Scientist: The target is a phage head-tail adaptor from Mahella australiensis, and the binder is a 70-residue minibinder.

Target: MYWVVKAMDAIDAMIAATNNLIAENPSKISIHRTEYIEDENGGRKKVEITLPPFSGRLVPSAAKPQMVRDEAGGLVRASWTLIAPPEADIRVGSDVEDTFIVNGQTFKVVGVIYRKWHDQAYAIHAEAEVML

Starting design: RTKEEIREMRKRVLQLFKNLYIVVGVKRILLAEGNDPSMKGVTKEDIDDLEQQIDEDKALVMGEIYPLEQ

Modelled complex:
Amino acid sequence: MYWVVKAMDAIDAMIAATNNLIAENPSKISIHRTEYIEDENGGRKKVEITLPPFSGRLVPSAAKPQMVRDEAGGLVRASWTLIAPPEADIRVGSDVEDTFIVNGQTFKVVGVIYRKWHDQAYAIHAEAEVML
Amino acid sequence: RTKEEIREMRKRVLQLFKNLYIVVGVKRILLAEGNDPSMKGVTKEDIDDLEQQIDEDKALVMGEIYPLEQ
């Protein structure tokens, strides 16, 4: 094991691990993006697109165990982490709203963290909150 | 998912993290030896950060899959 592991690049190991973690419990993620852009009068207009899908893994957030009630009155976790490959196009900002749907629930992206080894990204962890 | 499917998923995920910790351990040995060109520019802090990320990823994934480990 030592000789095989000694030859392996850490970034390649982390990318492979991320892909394997996603594959163990995947969801098909289609980001619905709303952008607000400046119009001719200094106001804002709304532009909506749906991005090509990617495979991700949605897990409850360890940092925020808060529960909220859904429309049916059931308790669900408010905060989730979407584990995604590093090439996924996921954004957060004052002029953009990224959402996605998993099992009939809509999630809003509220944070985007690149997981890195020595300046190379191997995964995205997108923090998401349930939209009720 | 059946109990057997959950058990097999748990085994695969635990093995995945075991392999990542072995990678971390190897990188620490190579850093200490100081002879590997692939370690150029790599610091102890880089390896510590990677290990912390692996710890966080494990906690995140295991909390979802294995509530029975409580």

How does it sit?

Colleague: Every structure and outcome here is a computed prediction, with no lab measurement behind it. The binder's first helix lies along the target's helical face, from V5 to E24. Its second crosses the target's M14 and L21 and meets strands carrying R57, V59, R115, W117 and Y122.

Scientist: Take Q53R+D57L+E64I. Binder Q53 hydrogen-bonds to target R115, K116 and Y122, and D57 pairs with R115. Binder E64 pairs with target R57 and hydrogen-bonds to N25. What's the predicted effect on binding?

Colleague: Strongly negative, with no reliable pose. Several polar links are removed together, and the new arginine may repel target R115, but no single mutation can be blamed.

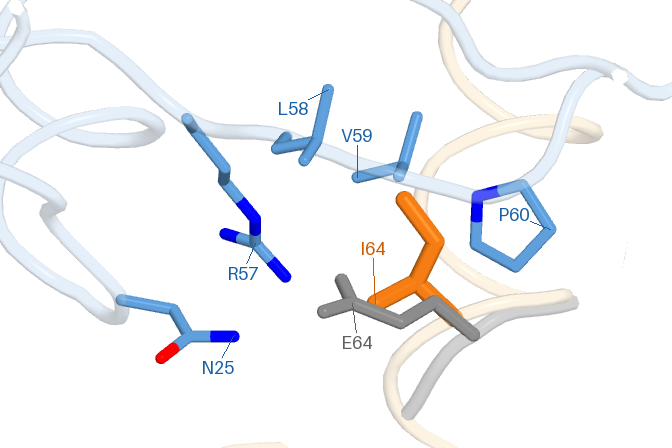
E64I, laid onto the earlier pose, near target N25, R57 and V59, with the old side chain gray, the new one orange and target residues blue. Dashes in these pictures mark polar contacts in a single prediction; the description keeps to bonds found in a majority of the models.

Scientist: Binder V23 rests on target V5 and A10, V42 on W117 and H118, and I65 grazes R57. Is V23P+V42T+I65R worth synthesizing for tighter binding?

Colleague: No, it's predicted to bind far worse. Neither P23 nor T42 keeps steady contact, and R65 only brushes target P60. Proline lacks the backbone hydrogen a helix needs, so it may distort the first helix.

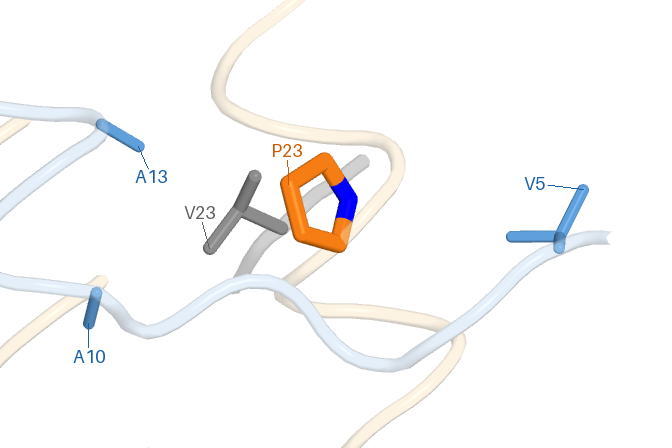
V23P beside target V5, A10 and A13.

Scientist: Binder L20 covers target A13, M14 and A17, I47 touches W117, and V61 touches L21. With L20Y+I47W+V61D, would binding suffer?

Colleague: Yes, badly, in the prediction, and no convincing complex forms. Larger rings may crowd the interface, while aspartate would put a charge against a leucine.

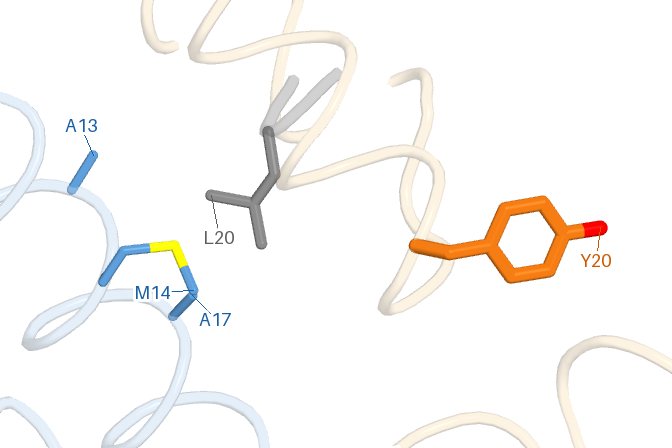
L20Y, laid onto the earlier pose, with target A13, M14 and A17.

Scientist: What does V26A+I29L+L60I do? Binder V26 contacts target Y2, V5 and K6, I29 skims Y2, and L60 lies on V59 and T81.

Colleague: The predicted effect is very negative. A26 keeps only target K6, I60 keeps only T81, and L29 still skims Y2. Thinner packing on both helices may explain it.

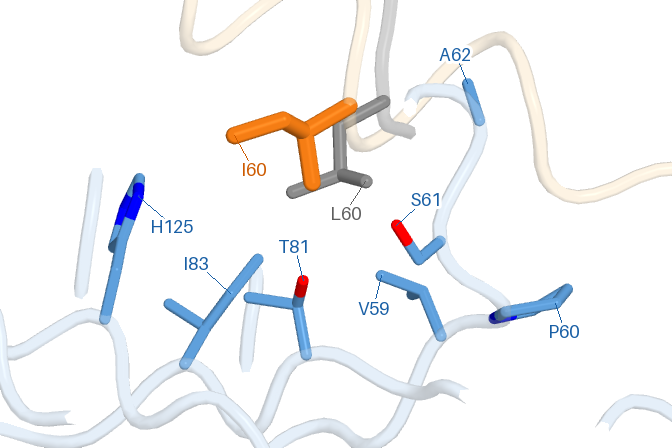
L60I among target V59, T81 and I83.

Scientist: Binder L16 sits on target A17 and L21, I22 on V5, and L50 between M14 and W117. Is L16N+I22F+L50F worth making?

Colleague: No, its computed binding is much worse. N16 hydrogen-bonds to target A17's backbone but leaves L21, and F22 hardly reaches V5. F50 adds target A10, while binder V42 loses W117. The new contacts apparently don't repay the lost hydrophobic packing.

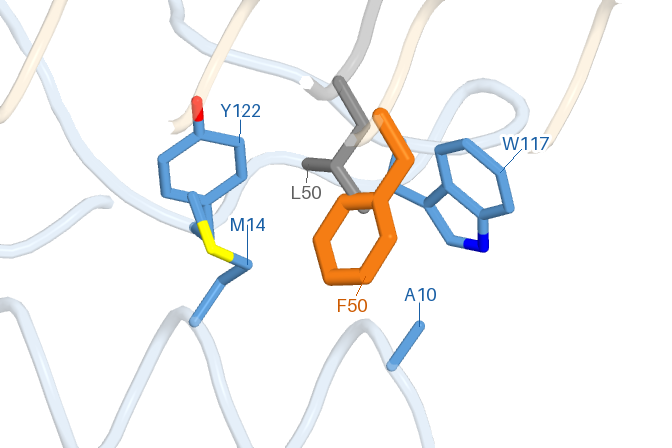
L50F with target A10, M14 and W117.

Scientist: Would binding suffer from I22Q alone, changing that isoleucine on target V5?

Colleague: No, it's expected to hold steady. Q22 has no lasting contact, and binder L30 slips off target K6, so these contacts seem dispensable. The starting design remains the baseline.

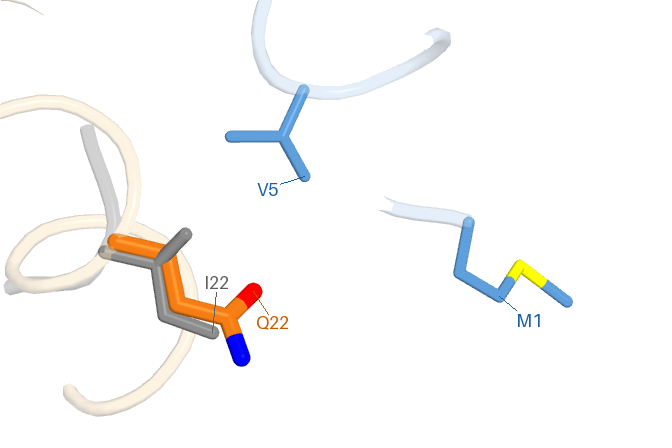
I22Q near target M1 and V5.

Scientist: What's the effect of I22T+L50Y+E56D? Binder I22 touches target V5, L50 touches M14 and W117, and E56 forms a salt bridge with R115.

Colleague: Sharply negative, as modelled. T22 keeps target V5 and Y50 hydrogen-bonds to A10's backbone, but the shorter D56 scarcely reaches R115. Binder L16, V23 and V42 also lose contacts, perhaps because the ring shifts the fit.

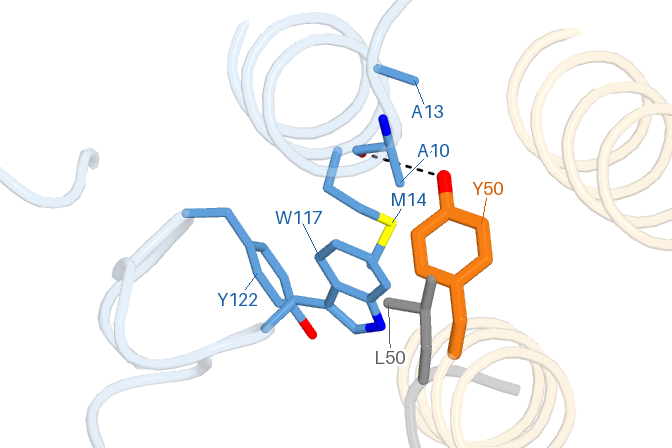
L50Y with target A10, M14 and W117.

Scientist: Binder R12 pairs with target E24, and I29 grazes Y2. E64 engages target N25 and R57 while lying across V59 and P60. Should R12W+I29L+E64A be synthesized?

Colleague: No, predicted binding falls steeply, and the binder finds no dependable position. Alanine is probably too short to cover that patch, and tryptophan may fit poorly, though their effects can't be separated.

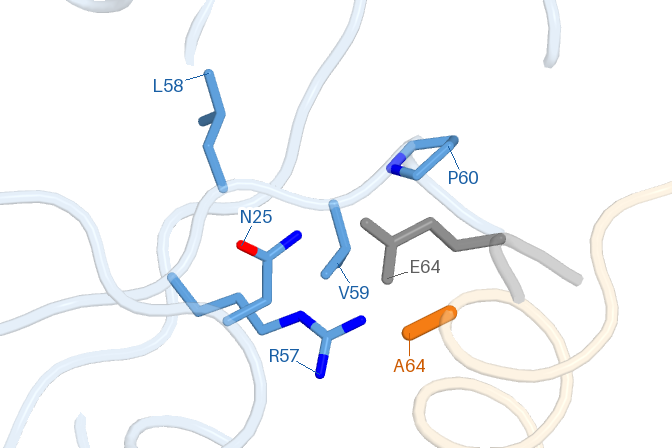
E64A near target N25, R57, V59 and P60.

Scientist: Would E33L+L50M+D57Q hurt? Binder E33 has no steady partner, L50 contacts target M14 and W117, and D57 pairs with R115.

Colleague: Yes, the predicted loss is large, and the placement becomes uncertain. Flexible methionine might fill leucine's space less well, but the contacts don't explain this result.

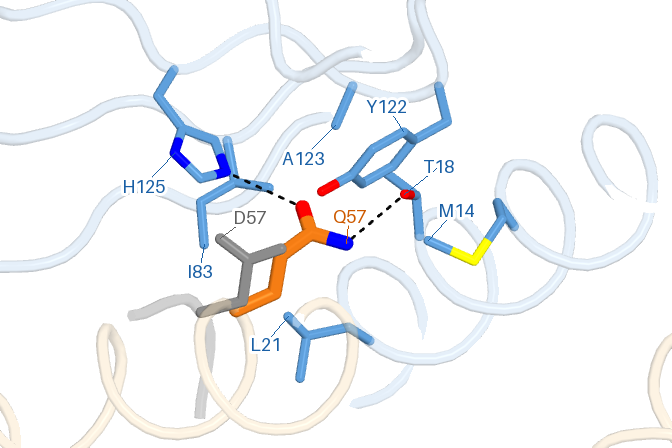
D57Q among target M14, L21, I83 and Y122.

Scientist: Binder L20 and I54 both touch target M14, with L20 also on A13 and A17, and K27 lies against A10. How does L20W+K27M+I54D affect binding?

Colleague: Very negatively, by prediction, with no trustworthy pose. Tryptophan may be too bulky for that spot, and burying aspartate against methionine would be costly.

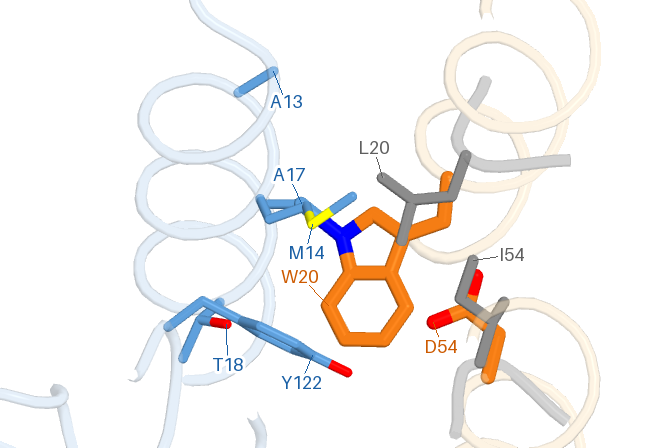
L20W and I54D around target A13, M14 and A17.

Scientist: Is D57L worth making alone? The binder's aspartate has that salt bridge to target R115.

Colleague: Yes, it's predicted to bind better, and it becomes the baseline. L57 packs against target L21, while binder E56 still pairs with R115. The site probably suits a hydrophobic side chain better than a partly buried charge. The first candidate also carried D57L, so its decline points to Q53R, E64I or the combination.

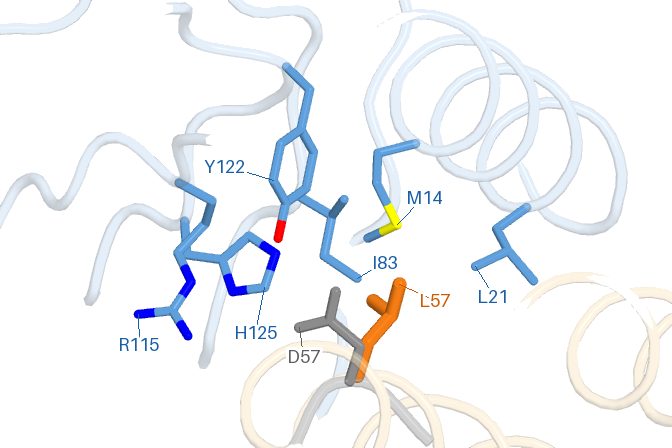
D57L among target M14, L21, I83 and R115.

Scientist: On that baseline, would I22M+L50W+Q53D weaken binding? Binder I22 touches target V5, and L50 touches M14 and W117. Q53 lies on target R115 and hydrogen-bonds to Y122 and K116's backbone.

Colleague: Yes, severely, according to the prediction, which leaves the pose unresolved. Tryptophan may overfill position 50, and aspartate is shorter than glutamine and can't donate side-chain hydrogen bonds.

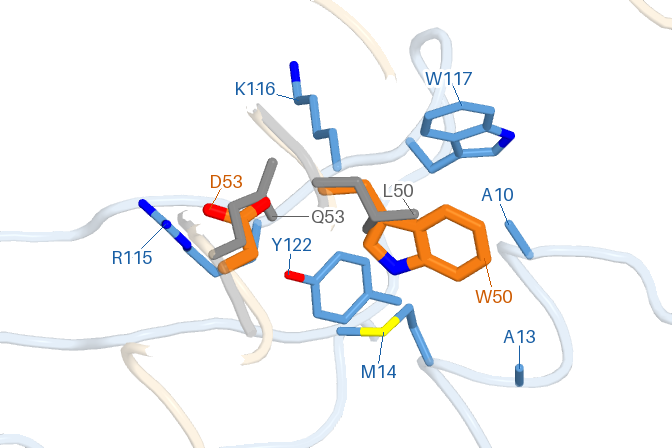
Q53D and L50W, laid onto the earlier pose, with target M14, R115, W117 and Y122.

Scientist: Binder G41, in a loop, just brushes target H118. What's the predicted effect of G41N?

Colleague: Neutral. N41 makes a backbone hydrogen bond to target H118, but an exposed bond may merely replace one to water. It isn't carried forward.

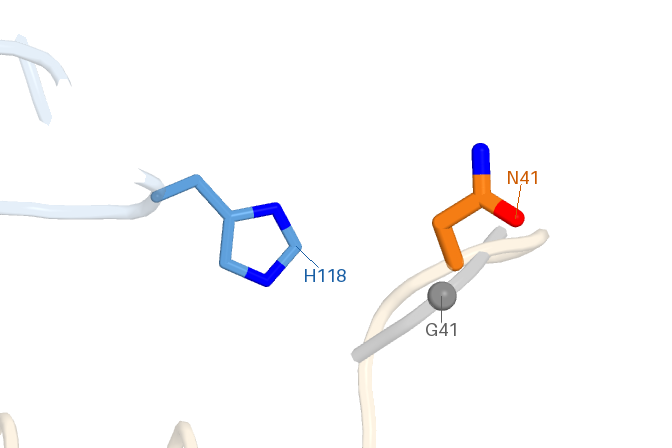
G41N beside target H118.

Scientist: Binder M9 packs against target E24, R12 pairs with it, and E64 meets N25, R57, V59 and P60. Is M9S+R12Q+E64R worth synthesizing?

Colleague: Probably not; predicted binding looks unchanged, so the baseline stays. S9 hydrogen-bonds to target E24, while Q12 loses touch. R64 still covers target V59 and P60 and hydrogen-bonds to L58's backbone. Both salt bridges seem replaceable in this combination, and length may matter more than charge at 64.

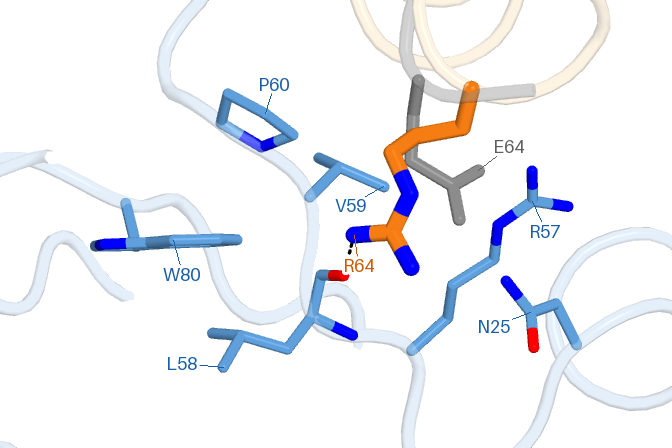
E64R with target R57, L58, V59 and P60.

Scientist: Binder E33 grazes target Y2, D46 rests on W117 and hydrogen-bonds to H118, and L60 contacts V59 and T81. Would binding suffer with E33Q+D46S+L60F?

Colleague: Yes, a large drop is predicted. Q33 loses contact, S46 hydrogen-bonds to target W117 and H118, and F60 additionally reaches I83 and H125. Yet binder F17 leaves target L21, V42 leaves W117, and R1 loses N25. Local gains may come at the cost of the overall fit.

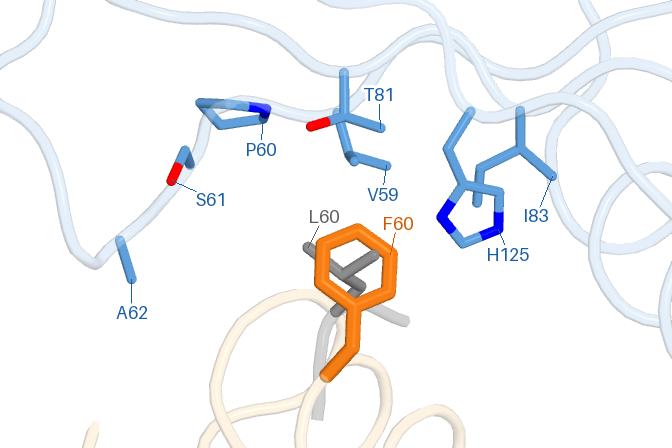
L60F among target V59, T81, I83 and H125.

Scientist: Binder L16 touches target A17 and L21, V61 touches L21 and R57, and P67 has no steady contact. What's the effect of L16I+V61I+P67Q?

Colleague: Positive in the prediction, and all three are kept. I16 adds target N20, I61 retains L21 and R57, and Q67 lightly touches P60 and R77. Binder L60 also gains target S61 and A62. Snugger packing or a more regular helix end without proline could explain it, but no mutation is tested separately.

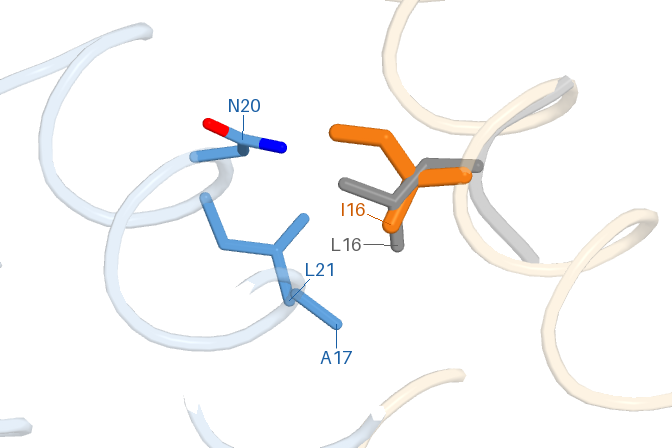
L16I with target A17, N20 and L21.

Scientist: Which design comes out best overall?

Colleague: The one carrying L16I+D57L+V61I+P67Q. Its modelled interface is confident, and it's predicted to bind far better than the starting design.

Final design: RTKEEIREMRKRVLQIFKNLYIVVGVKRILLAEGNDPSMKGVTKEDIDDLEQQIDELKALIMGEIYQLEQ

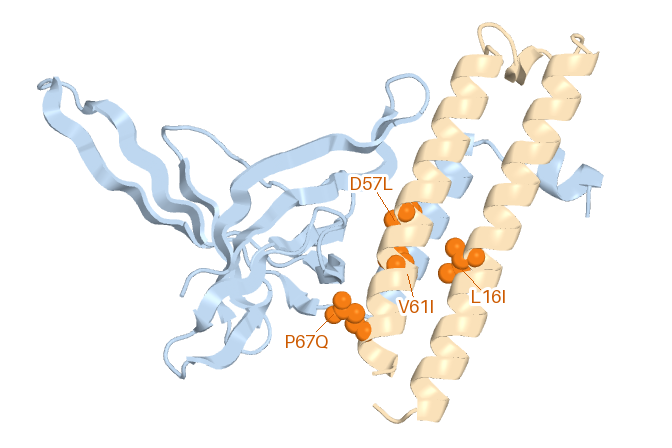
The final complex, with the target pale blue, the binder pale orange and side chains that differ from the start as orange spheres.

Scientist: So what does this target want from a binder?

Colleague: The predictions favor medium-sized hydrophobic side chains against its helix. Binder I16, F17, L57 and I61 gather around target L21, while L20, L50 and I54 cover M14. Leucine at 57 is the only gain traced to a single mutation.

Toward the strands, they favor keeping binder L60 on target V59 and T81, Q53 hydrogen-bonded to K116 and Y122, and E56 paired with R115. Binder V42 and D46 cover target W117 and H118. Position 64 appears to suit a long polar side chain over target V59 and P60, while 22 and 41 tolerate the polar replacements tried alone.

They lean against aromatic rings at binder positions 20, 50 and 60, aspartate at 54 or 61, and proline within the first helix. Those warnings come from combined mutations, so each is tentative.